Antibody variants against the RNA-binding protein KhpA

An arginine on a target helix sits where the antibody's heavy and light chains meet, with a strand and a glycine-containing loop nearby. The target is KhpA, an RNA-binding protein from Spirochaetia, and the sequence may represent just one domain. All structures and binding effects here come from modelling, and none has been tested by experiment.

Target: MSQATDFIEYVLENIVSQPDQLKLNEIEGPEESIIEVRVADEDVGKVIGKSGSVARALRNVVNAIGLKDDANYSVEIID

Starting antibody Fv: VH: QVQLQESGAEVMKPGASVKISCKATGYVGRYIFFEWVKQRPGHGLEWIGEIALYDGDTYYNEKFKGKATFTADTSSNTAYMQLSSLTSEDSAVYYCARAHNEKNYWGQGTTLTVSS VL: DIELTQSPATLSVTPGDSVSLSCRASQSVLFDLHWYQQKSHESPRLLIKYARKSVSGIPSRFSGSGSGTDFTLSINSVETEDFGMYFCQQIRSLPFTFGGGTKLEIK

Here is the predicted structure of the unmutated complex.
């Protein structure tokens, strides 16, 4: 588990209504590391946000972390 | 593997309306946005707006308000754009694009010709 | 609306040259900038996402840099298949505007 995954977990625990259904999985690939995010069905909209605003904010922060770690992170919200 | 298939080319008279469709196939996901883009020679790419498939929420670029109207059919994963009161300025290639989880897929484009 | 200014408008090069294309935003877009390639009679193709991130299936000779207002797409050793149009798009603020494009052509 990277600092990027820990960051996403911390933030989403405080956004979702069912934090016990929050599951994160990090898959390391040749070109990027994928952080898969699973939440309760009722919480997916909260994680995405209007016009994708919440998801985009999360992706900006993990982009900054990836720059420091010399890594390429992507965030996939599983729906 | 997502593929976007747009409806075929259209030749229309000034003042008419046209409806362009964009059907997504493959693994589409639930929380996606369909975006629409206009391309004319000399004008590059212009972002028209978007529709969120799962709830029908829309956003229109102010430049296209009153010109473009978006609808969607969630059961068929199809988005629609209607263009009204056509003029020669509406002659262009229109693309639909799908944004989901940092992935972008583009349709093949629909050529619209508005002839006087 | 955030304006994106691409320069140069046309870039004439010989295959094997290395080139840089510029995209400048009228206000900060953080990392929220995508680069696209469009070949003649084709749909745009995503090359670089979020200013610097690689896209699966895109040759490694394409790279992106920058943040805020000043962005660069670099192509190391241009190949004949690379000629075409290149666009930037900001996805920070609605409407998600495009730059005017740079045409990469054979000298």
């Amino acid at each position: 588990m990277s600092q990027a995954t820990d960051f996403i977990e911390y933030v989403l625990e405080n956004i979702v209504s069912q934090p016990d259904q929050l599951k994160l999985n990090e898959i390391e690939g040749p070109e990027e590391s994928i952080i898969e995010v699973r939440v309760a069905d009722e919480d997916v909209g909260k994680v995405i946000g209007k016009s994708g605003s919440v998801a985009r904010a999360l992706r900006n922060v993990v982009n900054a972390i990836g720059l420091k770690d010399d890594a390429n992170y992507s965030v996939e919200i599983i729906d | 593997q997502v593929q976007l298939q747009e409806s075929g080319a259209e030749v229309m008279k000034p003042g008419a309306s046209v409806k362009i469709s964009c059907k997504a196939t493959g693994y589409v996901g639930r929380y996606i946005f369909f975006e629409w883009v206009k391309q004319r020679p000399g004008h590059g790419l212009e972002w028209i707006g978007e529709i969120a498939l799962y709830d029908g929420d829309t956003y229109y670029n102010e430049k296209f308000k009153g010109k473009a109207t978006f609808t969607a059919d969630t059961s068929s994963n199809t988005a629609y754009m209607q263009l009204s009161s056509l003029t020669s300025e509406d002659s262009a290639v229109y693309y639909c694009a799908r944004a989901h989880n940092e992935k972008n897929y583009w349709g093949q484009g629909t050529t619209l010709t508005v002839s006087s | 609306d955030i304006e994106l200014t691409q320069s140069p408008a046309t870039l004439s090069v010989t295959p094997g040259d290395s080139v840089s294309l510029s995209c400048r935003a009228s206000q900060s877009v953080l990392f929220d900038l995508h680069w696209y390639q469009q070949k003649s009679h084709e749909s745009p193709r995503l090359l670089i996402k979020y200013a610097r991130k690689s896209v699966s299936g895109i040759p490694s000779r394409f790279s992106g840099s920058g943040s805020g207002t000043d962005f660069t797409l670099s192509i190391n050793s241009v190949e004949t298949e690379d000629f075409g149009m290149y666009f930037c798009q900001q996805i920070r603020s609605l409407p998600f505007t495009f730059g005017g494009g740079t045409k990469l052509e054979i000298k």

H: and L: mark the binder's heavy and light chains, and unprefixed residues belong to the target. Numbering is sequential along each chain. Each step modifies the current lead, initially the starting design, and is compared with it.

Step 1. Here H:A52L in CDR-H2 is examined, and predicted binding is greatly diminished. The alanine has no stable contact, whereas leucine rests against loop residue S51 and the pose shifts. H:R30 and H:Y31 lose their backbone hydrogen bonds to D79. H:R30 forms a salt bridge there instead, and H:Y31 trades V44 for A55 and R59. The larger side chain probably cannot fit without displacing the binder, so alanine stays.

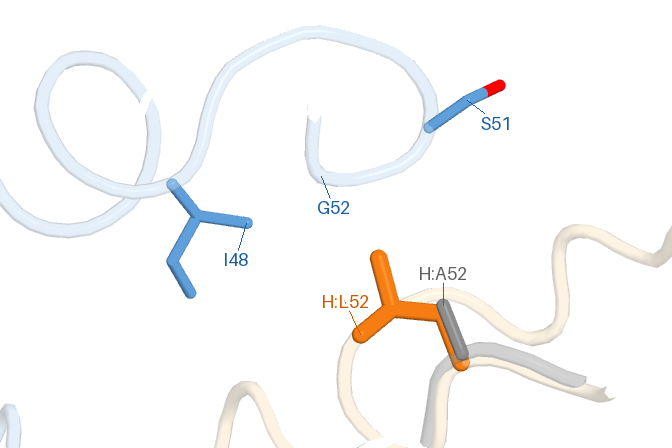
H:A52L near I48, S51 and G52, with the old binder laid onto the new pose, the old side chain gray, the new one orange and target residues blue. Dashes in these pictures mark polar contacts in a single prediction; a bond that most other predictions lack is treated as absent in the text.

Step 2. Bearing H:R30K and L:I91F, the binder is predicted to bind more strongly. In CDR-H1, lysine keeps the backbone hydrogen bond to D79 and also lies against that residue. In CDR-L3, phenylalanine preserves both the backbone hydrogen bond and the packing with R56, and an aromatic face can suit an arginine. L:R52 gains a hydrogen bond to the A71 backbone. Neither replacement can be credited alone, and both enter the current lead.

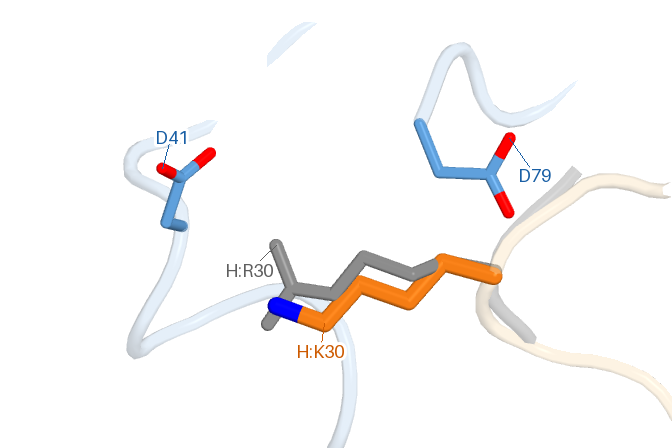
H:R30K with D41 and D79.

Step 3. L:R92N in CDR-L3: likely a better binder than the current lead. Both side chains only graze R56, and L:R52 loses a hydrogen bond to N72, so the contacts do not explain the gain. Removing a positive charge near R56 may ease repulsion. The asparagine is carried forward.

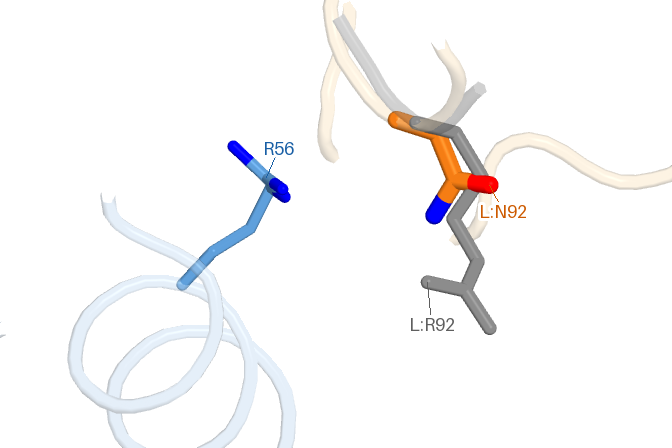
L:R92N beside R56.

Step 4. Predicted binding verdict for H:D57P with L:F31P: much worsened. In CDR-H2, proline gives up the aspartate's salt bridge to K50. In CDR-L1, the phenylalanine covers N63, A64 and L67 and makes a backbone hydrogen bond to N60, while proline merely leans on N60. The bond between H:H100 and D79 also goes. Either proline could be costly, and neither is kept.

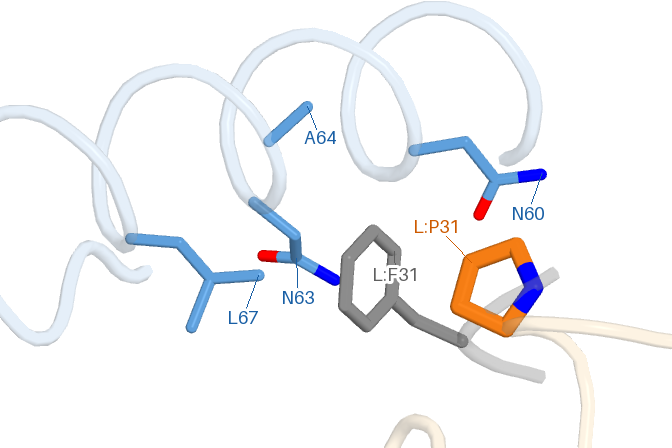
L:F31P with N60, N63, A64 and L67.

Step 5. With L:R52N in CDR-L2, modelled binding suffers. Arginine reaches the N63 backbone with a hydrogen bond and lies along L67, which the shorter asparagine scarcely meets. A new bond from L:K53 to N63 apparently does not compensate. Reach seems to matter here, and arginine remains.

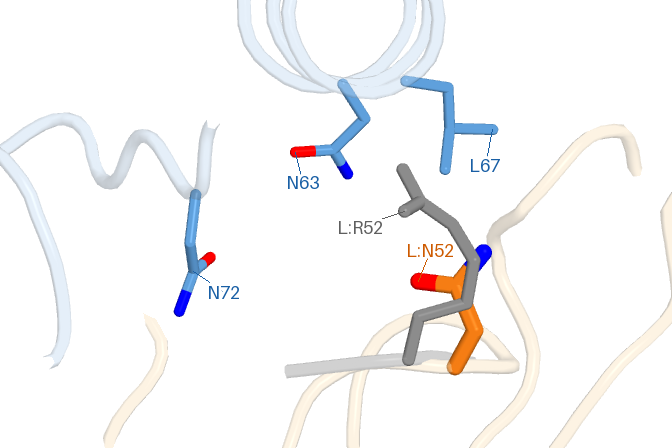
L:R52N with N63, L67 and N72.

Step 6. The replacement is H:F33S in CDR-H1, and computed binding is diminished by it. The ring sits against S51 and G52, where the lack of a glycine side chain lets a flat group approach the backbone. Serine makes no lasting contact, and H:H100 loses its bond to D79. The loop probably needs that cover, so phenylalanine is retained.

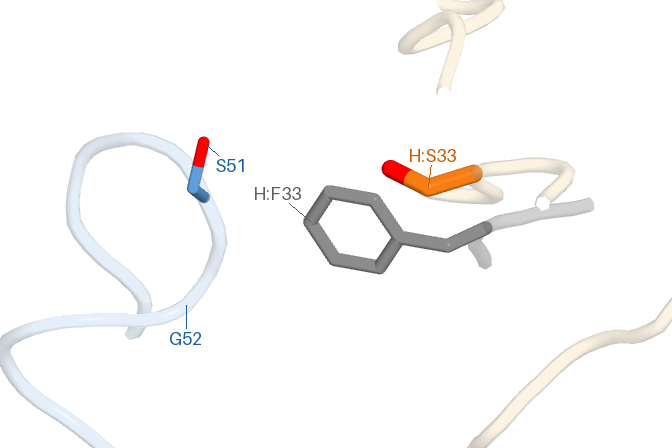
H:F33S beside S51 and G52.

Step 7. Carrying H:K103L and L:L30P, the binder is expected to bind far less strongly. Leucine in CDR-H3 drops the lysine's salt bridge to E76. Proline in CDR-L1 only brushes N60, against which the original leucine packs, and it may also distort the loop. Salt bridges appear from H:K30 to D41 and from L:D32 to R56 without rescuing the design. The two effects cannot be separated, and the pair is dropped.

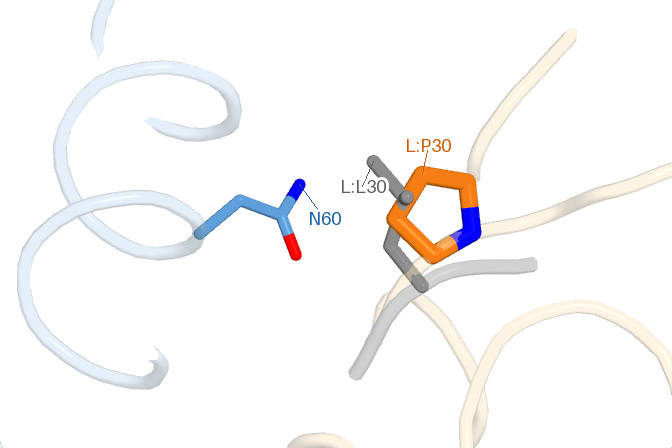
L:L30P beside N60.

Step 8. L:F31L in CDR-L1: likely a poorer binder than the current lead. Leucine still meets N63 but loses A64, L67 and the backbone hydrogen bond to N60. Hydrophobicity alone appears insufficient, since the ring spans more of this helix face. Phenylalanine stays.

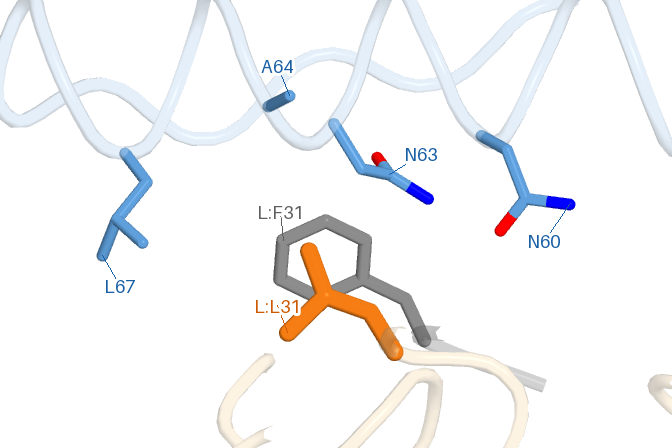
L:F31L with N60, N63, A64 and L67.

Step 9. Modelled binding verdict for L:Y50L in CDR-L2: about steady. The tyrosine's packing against R59 gives way to a backbone hydrogen bond with N63. H:E102 gains a bond to S74, while the links from H:Y27 to D79 and from H:K103 to E76 disappear. These changes may roughly cancel, suggesting the ring is dispensable. The current lead is unchanged.

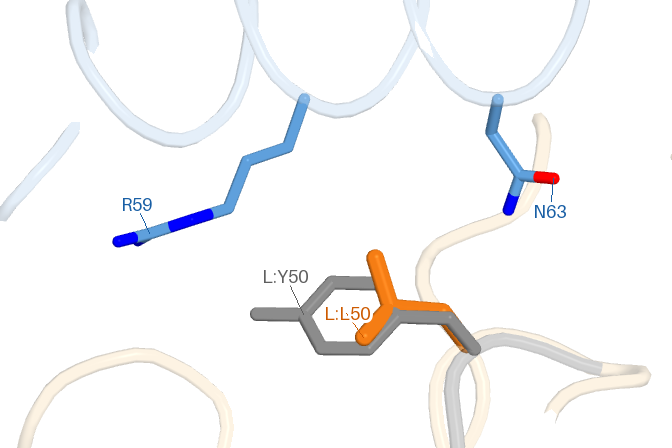
L:Y50L with R59 and N63.

Step 10. On the matter of H:Y27R with H:Y54V, predicted binding is essentially unaffected. Arginine in CDR-H1 loses the tyrosine's hydrogen bond to D79, and valine in CDR-H2 loses a faint touch on I48 and G49. Neither new side chain engages the target, though L:R52 regains its bond to N72. Both tyrosines seem peripheral, and the replacements are not adopted.

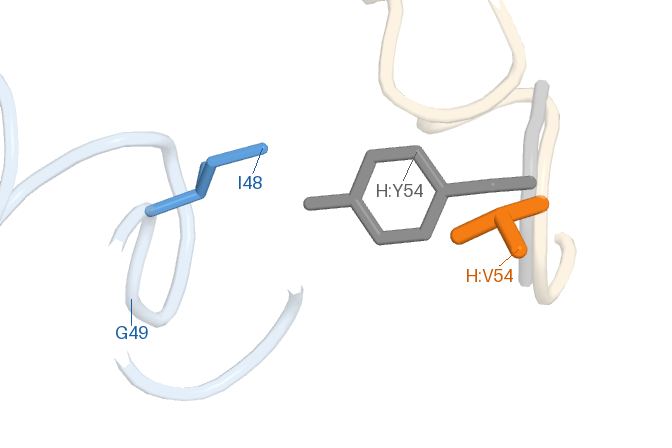
H:Y54V near I48 and G49.

Step 11. Here L:Y50R is examined, and predicted binding is sharply diminished. Arginine leaves R59 and hardly reaches N63. H:E102 loses its contacts with S74 and the V75 backbone, and L:F31 loses its bond to N60. Since leucine is tolerated here, the likely problem is a long, positively charged side chain near R59. Tyrosine remains.

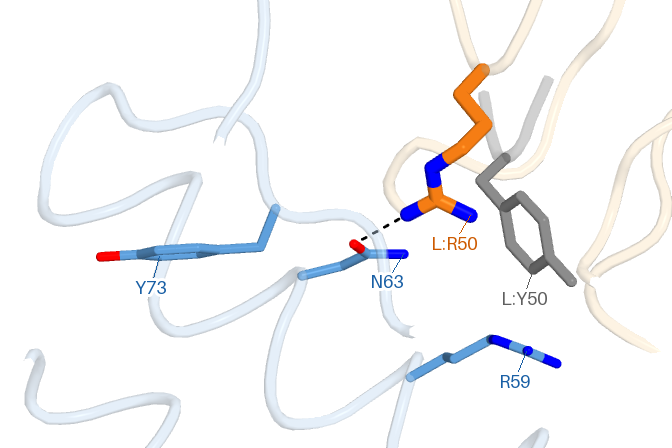
L:Y50R with R59, N63 and Y73.

Step 12. Bearing L:F31V and L:D32S in CDR-L1, the binder is modelled to bind less strongly. Valine keeps N60 and N63 but misses A64 and L67. Serine preserves the aspartate's hydrogen bond to N60 but no longer packs against R56. New bonds form to N60 and N63, while H:Y27 and H:H100 release D79. The result agrees with step 8, although the serine may contribute too. Neither replacement is kept.

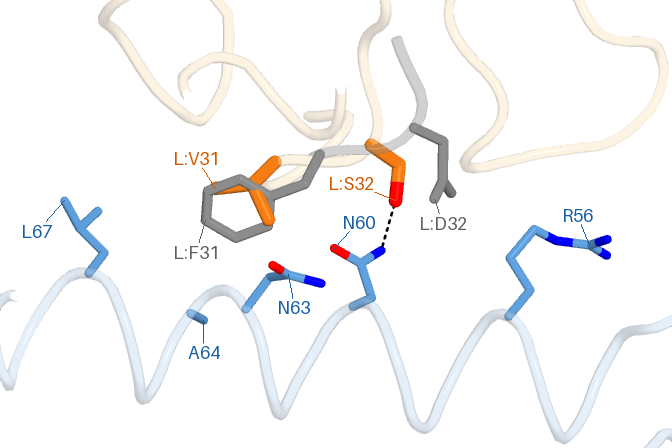
L:F31V and L:D32S with R56, N60, N63, A64 and L67.

Step 13. H:Y54G with H:E102S: likely a poorer binder than the current lead. Glycine removes the light touch on I48 and G49. In CDR-H3, the glutamate forms a salt bridge with R59, packs against R59 and S74, and hydrogen-bonds to the V75 backbone, whereas serine only skims R59. H:H100 and H:K103 also lose their bonds to D79 and E76. The glutamate is the larger loss in contacts, but this pair cannot establish the cause, and it is set aside.

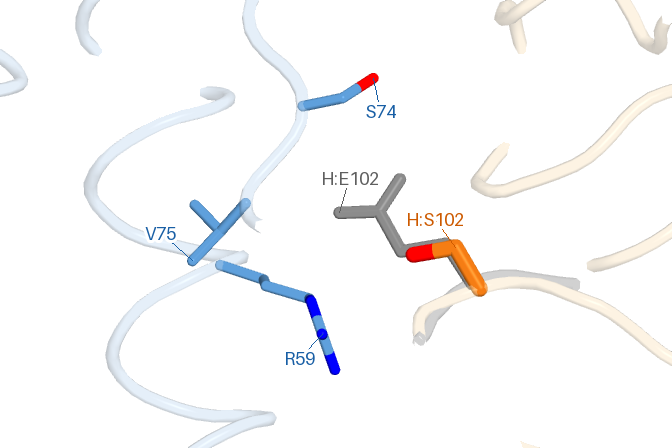
H:E102S with R59, S74 and V75.

Step 14. Computed binding verdict for H:E102L alone: worsened. Leucine still lies against R59 but loses the salt bridge and the strand contacts at S74 and V75. H:H100 again releases D79. Together with step 13, this suggests that the glutamate's ties to helix and strand outweigh its proximity to the like-charged E32. It is retained.

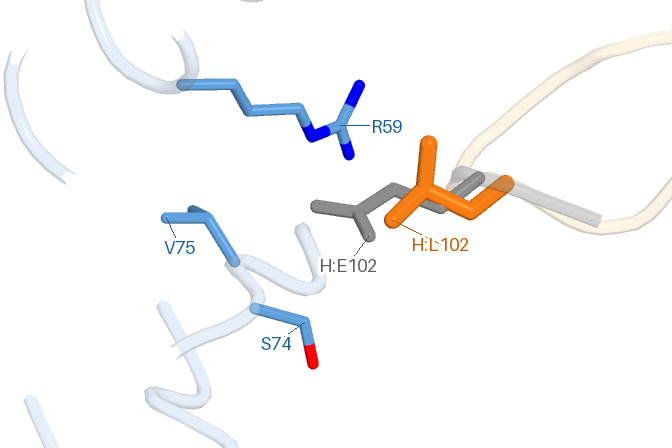
H:E102L with R59, S74 and V75.

Step 15. With H:K103D in CDR-H3, predicted binding improves. The salt bridge to E76 disappears, and aspartate has no stable target contact. H:N101 now hydrogen-bonds to E76 and L:R52 to N72, while H:Y27 loses D79. The benefit may be indirect, with H:N101 taking over at E76, but the contacts do not settle this. The lost salt bridge is therefore a doubtful explanation for step 7. Aspartate enters the current lead.

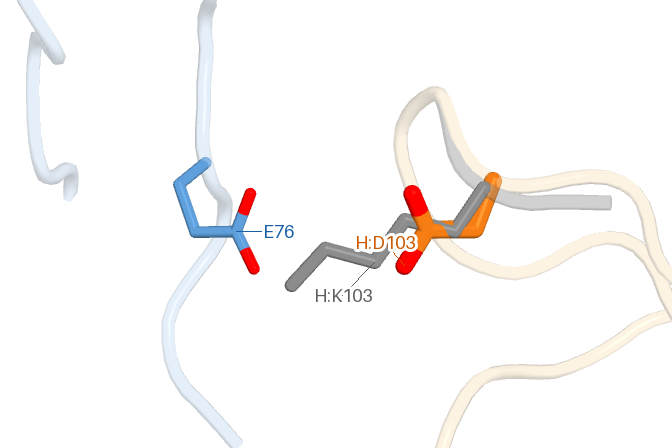
H:K103D near E76.

The best design overall combines H:R30K, H:K103D, L:I91F and L:R92N. Its predicted binding is far better than that of the starting design, and its interface is modelled with confidence.

Final design: VH: QVQLQESGAEVMKPGASVKISCKATGYVGKYIFFEWVKQRPGHGLEWIGEIALYDGDTYYNEKFKGKATFTADTSSNTAYMQLSSLTSEDSAVYYCARAHNEDNYWGQGTTLTVSS VL: DIELTQSPATLSVTPGDSVSLSCRASQSVLFDLHWYQQKSHESPRLLIKYARKSVSGIPSRFSGSGSGTDFTLSINSVETEDFGMYFCQQFNSLPFTFGGGTKLEIK

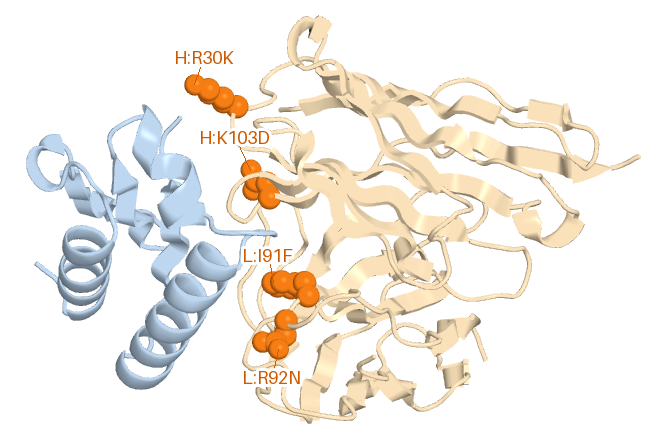
The final complex, with the target pale blue, the binder pale orange and side chains that differ from the start as orange spheres.

The predictions favor a binder that joins the R59 helix to the neighboring strand. Glutamate at H:102 pairs with R59 and bonds to the V75 backbone, supported by H:N101 at E76 and I77. Along the helix, they favor a broad aromatic at L:31 over N63, A64 and L67, and a long hydrogen-bond donor at L:52. The S51–G52 loop suits a ring at H:33 and a small residue at H:52.

H:Y31 on V44 and I48, H:H100 at D79 and L:D32 at R56 and N60 complete the modelled interface, though none is varied alone. Lysine at H:30 and phenylalanine at L:91 are favored as a pair, as are, individually, asparagine at L:92 and aspartate at H:103.

The models argue against arginine at L:50 or L:92 near the target's own arginines, added bulk at H:52, and smaller side chains at H:33, L:31 or L:52. Prolines in CDR-L1 are also suspect, though tested only alongside other replacements.